Designing a minibinder for a bacterial MutT-like protein

The target was a bacterial MutT-like protein with this sequence: MPPFRLSAGILLYRRRRGTLQVFLVHPGGPFWAARDLGAWQIPKGAVEPGEQPPEAARREFREELGSEAEGPLEPLGRIRQSGGKWVEAYALAGDLDPAGIVSNQSEMEWPPRSGKTIFIPEVDRADWFTIDTARAKMLASQRPLLDRLERLAGA

The starting binder had this sequence: MNKLTPREFVREAFKFFKFLGFLDDDLEVLREVVLEEFYKYMGANYDEEEIKKIIKEVYEEFQ

Modelled complex:
């Protein structure tokens, strides 16, 4: 077994009217179409050979959202996800209009052996959430990032 | 007749998760979403506990 696979991602945050908010994305495709709670994530993706985690985090942010991740990244550390996967997370202060995101599409046969081809955006929705709301929306494995962000940003 | 076995369906679902980077460390969540889609496309004539067992086994294959 390889020791682990590493992804990197960005927890984009802002403060609006005194309230700390985070930007999360919702996965596309049929398995998640009716799911909301526990389904949202930070934008992230695999670190490629020769790439450092911060560069991968910015690249994946651009690829998934269509916008550059500009500004200093603050480390939030690692979290473990299923399948021997680890995510190196970074906080970024900024703003982004969820209505303006542009996500890559994948063409896939689904259901299997149906002859049907569907186009699936990697991200089908994105939005800003308060910390309390984000805790309910996020994958359970990523929820510790919210605690780490609150410590960094001074909740 | 359905040419796709339950195990084949579940494997294709996990390939989907892996390809799009949607794997989660919470088996209960993955089981719920796969089971819902399974009955939608494969029909109701399958024992739920058998399908849950298959989901767990396939999940372990992808670890």
């Amino acid at each position: 077994m390889p020791p682990f696979r590493l992804s990197a991602g960005i927890l984009l945050y802002r403060r609006r009217r005194g309230t700390l908010q985070v930007f999360l994305v919702h996965p596309g495709g049929p398995f998640w179409a009716a799911r909301d709670l526990g389904a949202w994530q930070i934008p992230k993706g695999a670190v490629e050979p020769g790439e450092q985690p911060p560069e991968a985090a910015r690249r994946e942010f651009r690829e998934e959202l269509g916008s550059e991740a500009e500004g200093p990244l603050e480390p939030l550390g690692r979290i473990r996800q299923s399948g021997g996967k680890w995510v190196e997370a970074y906080a970024l202060a900024g703003d982004l209009d969820p209505a303006g995101i542009v996500s890559n599409q994948s063409e896939m046969e689904w259901p299997p052996r149906s002859g049907k081809t569907i186009f699936i955006p990697e991200v089908d929705r994105a939005d800003w959430f308060t910390i309390d709301t984000a805790r309910a929306k996020m994958l359970a494995s990523q929820r510790p990032l919210l605690d780490r962000l609150e410590r960094l940003a001074g909740a | 007749m359905n040419k796709l076995t339950p195990r084949e369906f579940v494997r294709e679902a996990f390939k989907f998760f892996k390809f799009l980077g949607f794997l989660d460390d919470d088996l209960e969540v993955l089981r719920e979403v796969v089971l819902e889609e399974f009955y939608k496309y494969m029909g109701a004539n399958y024992d739920e506990e058998e399908i849950k067992k298959i989901i767990k086994e396939v999940y372990e294959e992808f670890q």

All structures and binding effects described here were predicted by computation, and none was measured.

The first mutant was Phe22Ile/Leu30Val/Glu37Leu. The binder's Phe22 had rested against target Pro27 and Trp32, Leu30 against Trp32, and Glu37 against Phe31. The mutant underperformed the starting design in silico. It could not be placed reliably on the target, so its contacts offered no explanation, and the starting design remained the current lead.

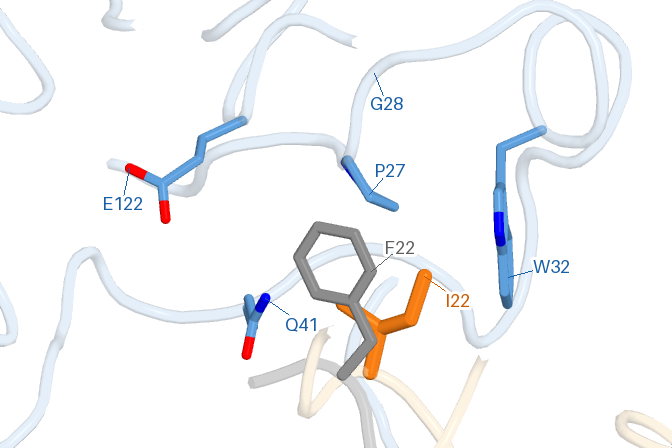
Phe22Ile near target Pro27 and Trp32, with the old side chain gray, the new one orange and target residues blue. Only one of the repeated predictions is pictured each time, with dashes for its possible hydrogen bonds; the discussion ignores those that don't recur across predictions.

Phe22Asn/Asp25Phe changed the same loop Phe22, along with Asp25, which only grazed target Gln81. Predicted affinity rose, and this became the current lead. Asn22 hydrogen-bonded to target Trp32, while Phe25 packed against Pro27, Trp32, Ala39 and Leu139 and made a backbone hydrogen bond to Ser82. The loop seemed to have moved its aromatic ring into a broader hydrophobic site, though neither change was tested alone.

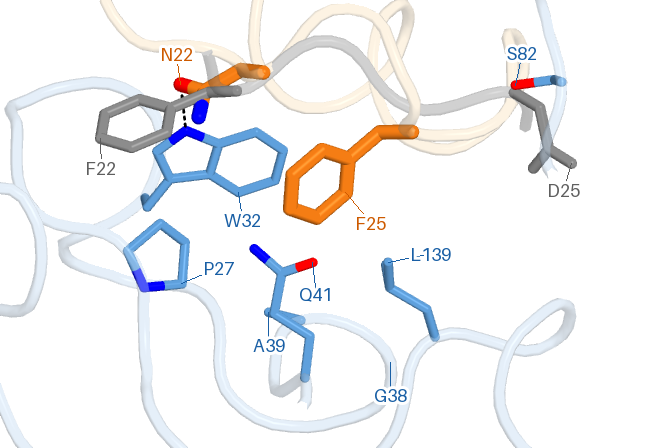
Phe22Asn/Asp25Phe near target Pro27, Trp32 and Leu139, with the old binder laid onto the new pose.

Lys3Arg/Leu23Phe/Phe25Leu/Val29Leu replaced that ring and Val29, which lay on target Trp32, plus Lys3 and Leu23, which brushed target Arg113 and Ser82, respectively. The calculation disfavored it. Phe23 reached a target patch including Pro27, Gln41 and Glu122, but Leu25 kept only Trp32 and Leu139, and binder residues 22, 29 and 30 lost their packing on Trp32. Looser coverage of this tryptophan may have outweighed the gain.

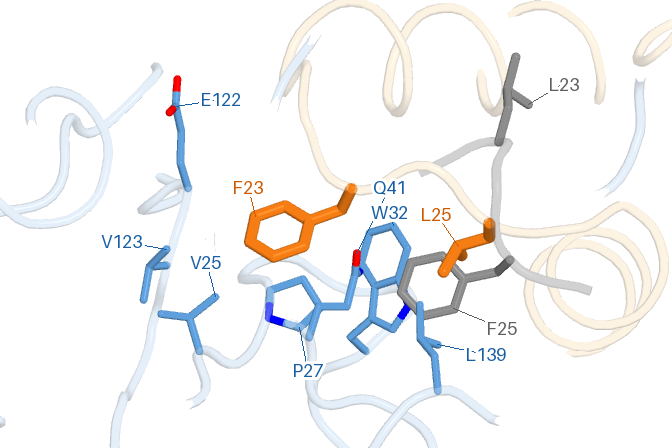
Phe25Leu and Leu23Phe near target Pro27, Trp32, Gln41 and Leu139.

Leu20Met altered a first-helix residue that touched target Met108 and Ile120. It was predicted to bind better and was carried forward. Met20 packed against target Ser106, Ile120 and Glu122, suggesting that a longer, unbranched, nonpolar chain fitted this strand surface more closely.

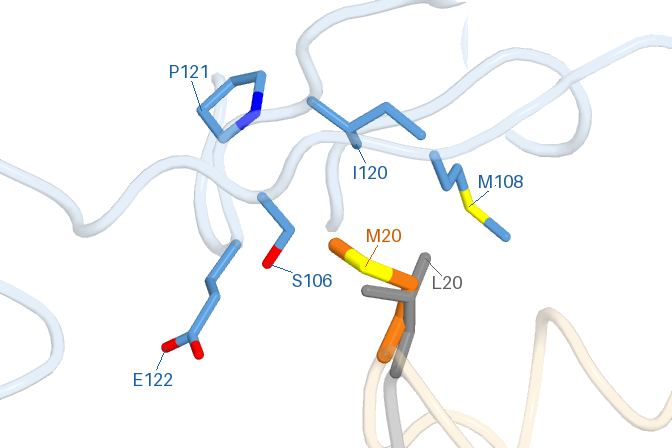
Leu20Met beside target Ser106, Met108, Ile120 and Glu122.

Next came Asp24Trp/Leu30Glu. In the binder's loop, Asp24 formed a salt bridge with target Lys44 and a backbone hydrogen bond to Gln81, while Leu30 lay on target Trp32. Predicted affinity fell sharply. Trp24 packed only against target Arg5, Glu30 found no stable partner, and Asn22 came away from Trp32. Losing either the charge pair or the hydrophobic contact could have been costly.

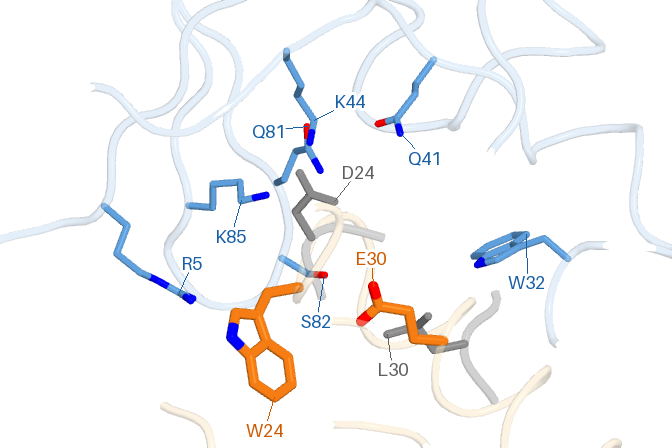
Asp24Trp/Leu30Glu with target Arg5, Trp32 and Lys44.

Leu4Phe/Glu12Arg/Phe17Leu/Asp24Gln combined a change at Asp24 with changes at Leu4, which touched target Pro112 and Arg113, Glu12, which touched Pro112, and Phe17, which touched Phe31. It underperformed the current lead in silico. Phe4 and Leu17 preserved the old contacts, but Arg12 brought positive charge near target Arg113, and Gln24 traded the salt bridge for a hydrogen bond to target Gln41. Poorer charge matching was a plausible cause.

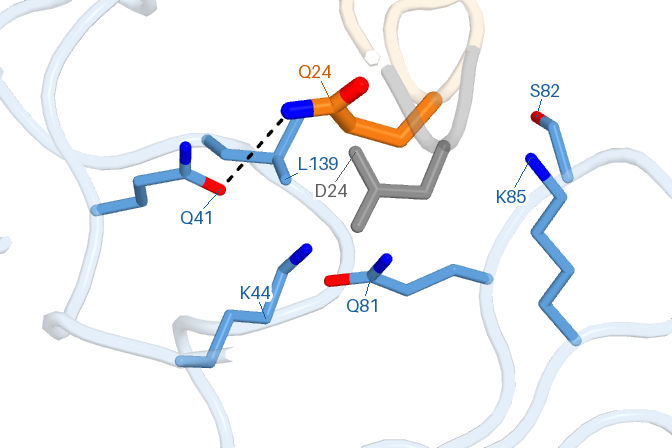
Asp24Gln among target Gln41, Lys44, Gln81 and Leu139.

Leu27Phe enlarged a second-helix residue that had scarcely met target Ser82. The calculation favored it, making it the current lead. Phe27 hydrogen-bonded to Ser82 through its backbone, binder Phe17 gained target Trp32, and Phe25 gained Gln41, although a few hydrogen bonds elsewhere disappeared. The new ring did not pack on the target, so it may have acted by settling the adjoining loop.

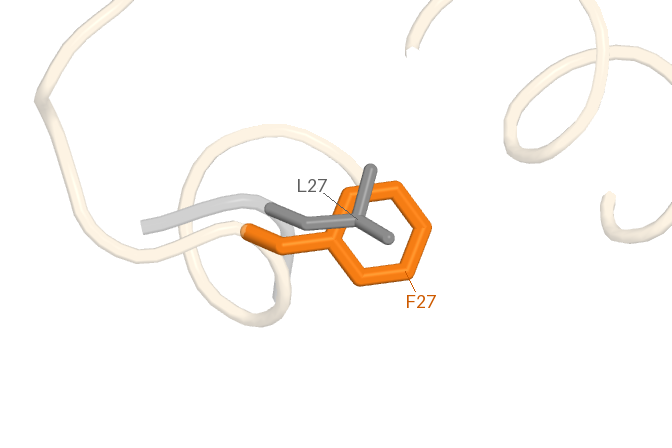
Leu27Phe, with no target residue close enough to draw.

Lys3Asn changed a residue near the binder's amino terminus that only skimmed target Arg113. It was predicted to be neutral and was not kept. Asn3 made equally slight contact, suggesting that this side chain mattered little.

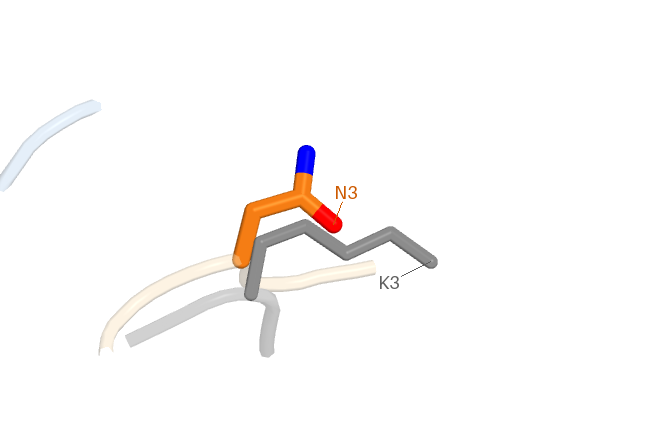
Lys3Asn, with no target residue near enough to show.

In Met20Gln/Asp24Glu, the residues replaced were the methionine on target Ser106 and Ile120 and the aspartate paired with target Lys44. The mutant was predicted to bind much worse. Glu24 retained all the aspartate's contacts, whereas Gln20 made only glancing ones around target Ile120. A polar amide on this partly hydrophobic surface was the likelier problem, although a cost from the longer acid could not be excluded.

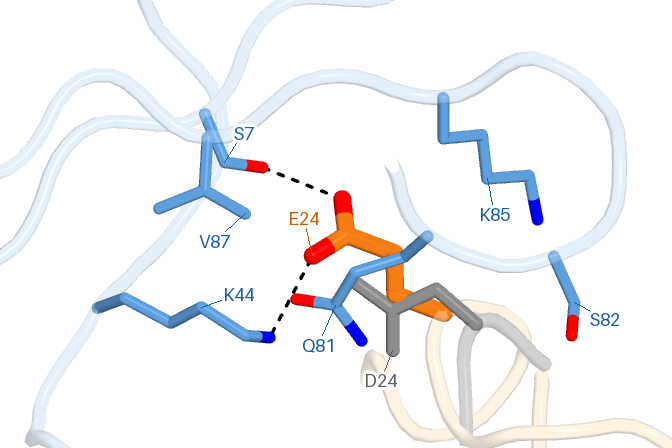
Asp24Glu beside target Lys44, Gln81 and Lys85.

Phe16His/Phe17Ile/Glu37Arg changed three residues that touched target Phe31. Phe16 also covered target Gly29, Pro30, Met108 and Ile120, and Phe17 reached Trp32. The result was a large drop in predicted affinity. His16 kept only Phe31 and Met108, Ile17 barely reached Phe31, and Arg37 lay against Pro30 and Phe31. The smaller side chains at 16 and 17 probably left this hydrophobic patch poorly covered.

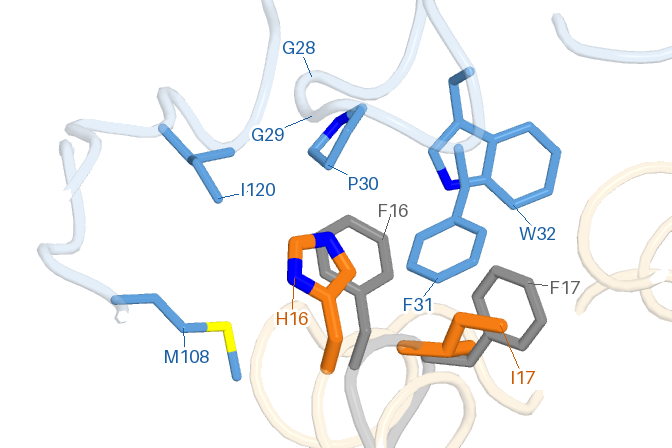
Phe16His and Phe17Ile around target Phe31, Trp32 and Met108.

Ala13Phe/Phe16Met/Met20Leu/Phe27Leu replaced Ala13, which touched target Phe31, and the broadly packed Phe16, while reversing the changes at Met20, beside target Ile120, and Phe27, beside Ser82. It was strongly disfavored by the calculation. Phe13 and Met16 both reached target Trp110, but Met16 missed Gly29, Pro30 and Ile120, Leu20 lacked the Ser106 contact, and Leu27 lost its hydrogen bond. Undoing two favorable changes probably contributed, so the effects at 13 and 16 remained uncertain.

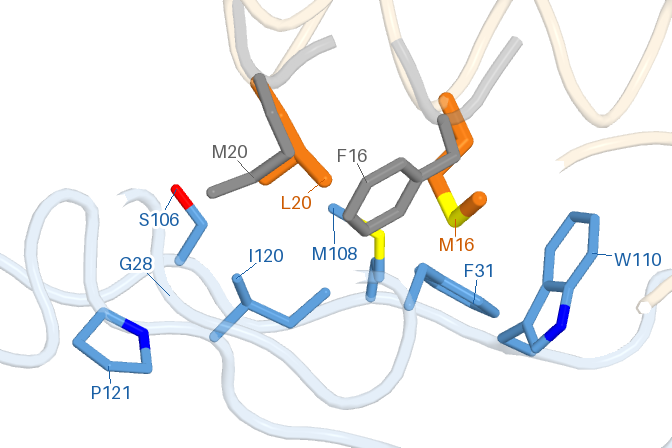
Phe16Met and Met20Leu near target Phe31, Met108, Trp110 and Ile120.

Leu4Gln/Met20Gln/Val29Arg put polar side chains in place of residues packed on target Pro112 and Arg113, Ser106 and Ile120, and Trp32, respectively. Predicted affinity fell steeply. Gln4 hardly touched its old partners, and Gln20 exchanged its packing for a hydrogen bond to the backbone of target Gly28. Arg29 stayed on Trp32 but approached the like-charged target Arg35. New polar contacts apparently could not repay the lost packing and the repulsion.

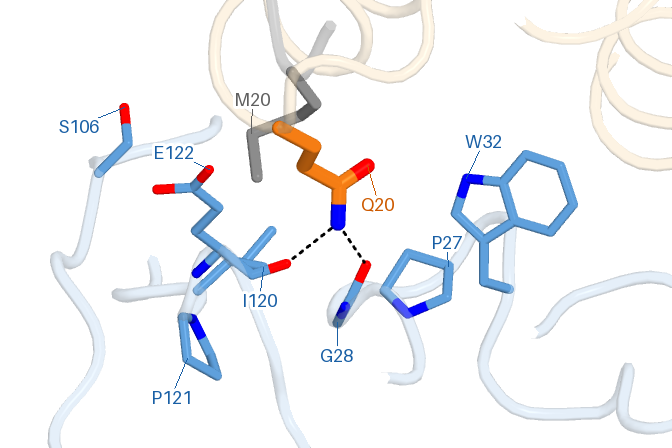
Met20Gln near target Gly28, Ser106 and Ile120.

Asp24Pro changed only the loop aspartate, which bonded to target Lys44 and Gln81 and packed against Gln81 and Lys85. It was predicted to be highly deleterious. Pro24 retained just the Lys85 contact. Proline has neither a charge nor a backbone NH and restricts loop shape, any of which could explain the loss.

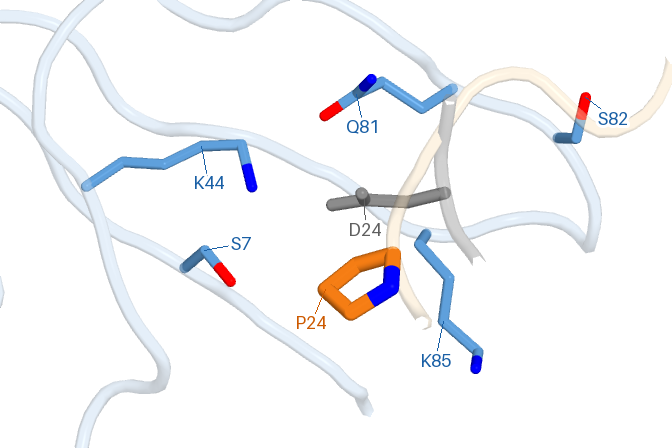
Asp24Pro beside target Lys44, Gln81 and Lys85.

Phe19Lys/Tyr41Gln/Asn45Gly altered Phe19, which lay on target Ser106 and Met108, Tyr41, which lay on Pro111, and Asn45, which had no lasting target contact. It outperformed the current lead in silico and replaced it. Lys19 stayed against Met108 and hydrogen-bonded to the backbone of target Glu107, Gln41 kept Pro111, and binder Met20 added Met108 and Glu122. Lysine may suit this strand by combining a nonpolar stem with a polar tip, but its contribution was not isolated.

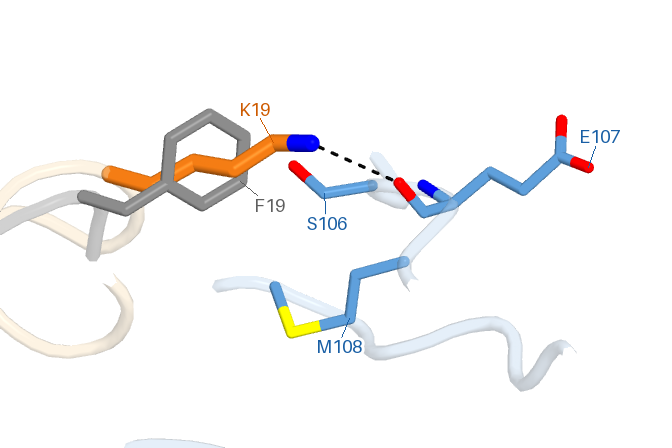
Phe19Lys beside target Ser106, Glu107 and Met108.

Tyr59Ser shortened a third-helix residue that only brushed target Ser82 and Gly83. Predicted affinity fell. Ser59 made no persistent contact, and binder Phe16, Asp26 and Gln41 lost contacts with target Gly29, Ala140 and Pro111, respectively. Such scattered losses suggested that the tyrosine helped support the binder's shape.

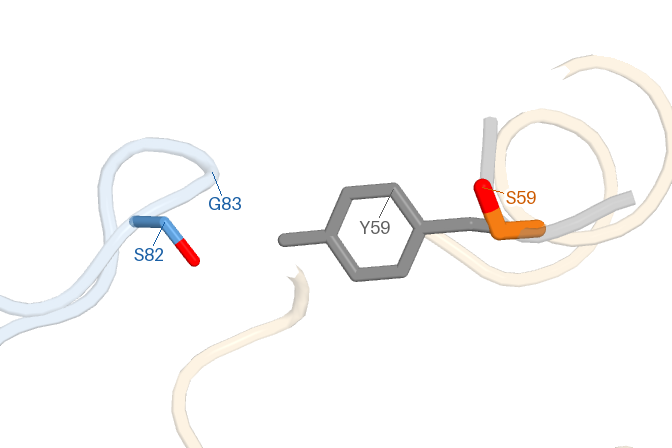
Tyr59Ser near target Ser82 and Gly83.

Asp24Ser/Tyr59Ile replaced the same tyrosine together with the acidic partner of target Lys44. This mutant was predicted to bind worse. Ser24 kept the backbone bond to target Gln81 but offered Lys44 only an uncharged hydrogen bond, and Ile59 did not engage the target. Either the weaker pairing or the missing tyrosine might have been responsible.

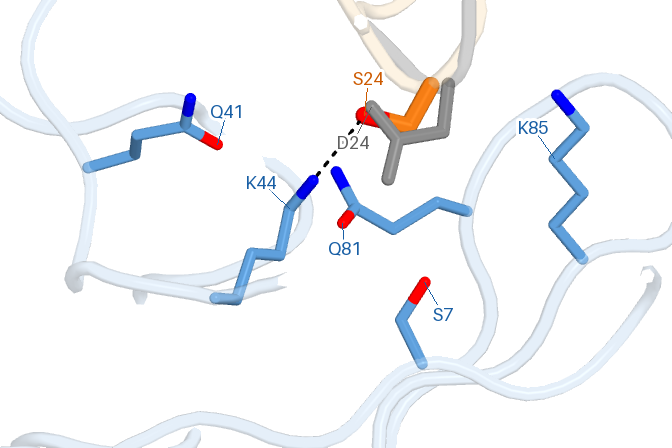
Asp24Ser beside target Lys44 and Gln81.

Phe25Leu, on its own, removed the loop ring that contacted target Pro27, Trp32, Gln41 and Leu139. The change was predicted to be deleterious. Leu25 held only Trp32, and binder Lys19 and Met20 slipped off target Met108. Leucine was probably too small to span the site, consistent with the earlier mutant that carried it.

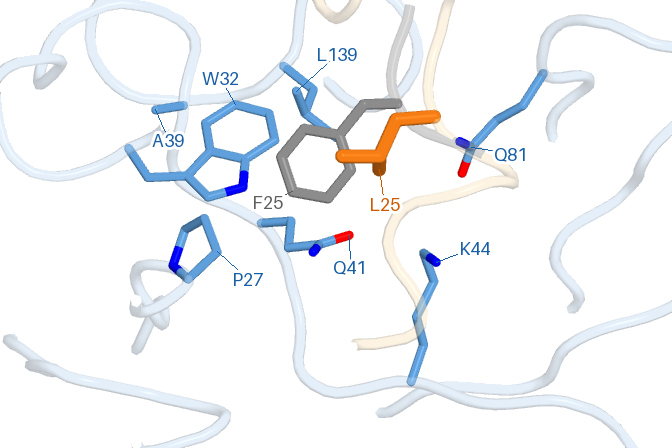
Phe25Leu among target Pro27, Trp32, Gln41 and Leu139.

Arg11Glu reversed the charge of a first-helix residue with no regular target partner. Predicted affinity was essentially unchanged, and the current lead stood. Glu11 also stayed clear of the target, which probably explained the tolerance.

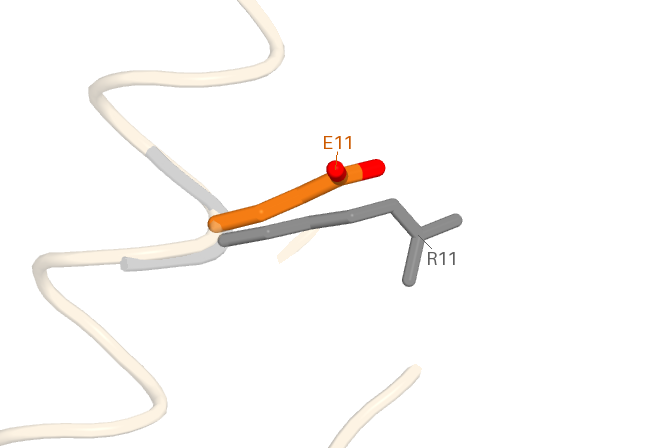
Arg11Glu, with no target residue within drawing range.

Asn2Lys/Lys3Asn/Phe27Trp/Glu36Ala changed four residues with little direct contact: Asn2 and Lys3 grazed target Arg113, Phe27 now only grazed Ser82, and Glu36 had no steady partner. The calculation favored the mutant, and it was kept. Asn3 and Trp27 made backbone hydrogen bonds to Arg113 and Ser82, respectively, while binder Met1 gained target Pro112 and Asp24 regained Lys85. Small adjustments of the backbone may have helped. Lys3Asn alone had been neutral, and no single change could be credited.

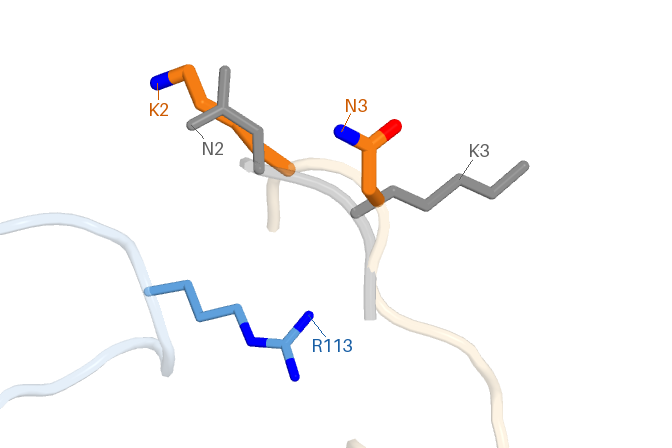
Asn2Lys and Lys3Asn near target Arg113.

That mutant was the best design overall, with a confidently modelled interface and far better predicted binding than the start. It carried Asn2Lys/Lys3Asn/Phe19Lys/Leu20Met/Phe22Asn/Asp25Phe/Leu27Trp/Glu36Ala/Tyr41Gln/Asn45Gly.

Its sequence was: MKNLTPREFVREAFKFFKKMGNLDFDWEVLREVVLAEFYKQMGAGYDEEEIKKIIKEVYEEFQ

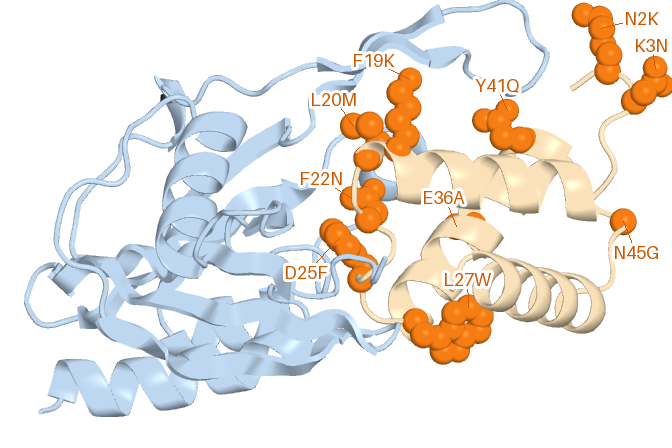
The final complex, with the target pale blue, the binder pale orange and side chains that differ from the start as orange spheres.

The predictions favored a binder that covered target Phe31 and Trp32 with hydrophobic side chains: phenylalanines at binder positions 16 and 17, supported by Ala13, Val29, Leu30 and Val33. They also favored phenylalanine at 25, spanning target Pro27, Trp32 and Leu139, and methionine at 20 against target Ile120. Binder Leu4 and Phe9 covered the target loop around Pro112. An aromatic residue at 27 and tyrosine at 59 appeared to help indirectly.

Among polar contacts, the calculation preferred aspartate at binder position 24, facing target Lys44, and every mutant that replaced it fared worse. The best design also placed Asn22 against target Trp32, Lys19 against the Glu107 backbone, and Glu8 and Glu32 opposite Arg113 and Arg35. The predictions argued against proline at 24, leucine at 25 and serine at 59. Less directly, because the changes came in groups, they argued against shrinking the rings at 16 and 17, putting glutamine at 20, or bringing positive charge near target Arg35 and Arg113.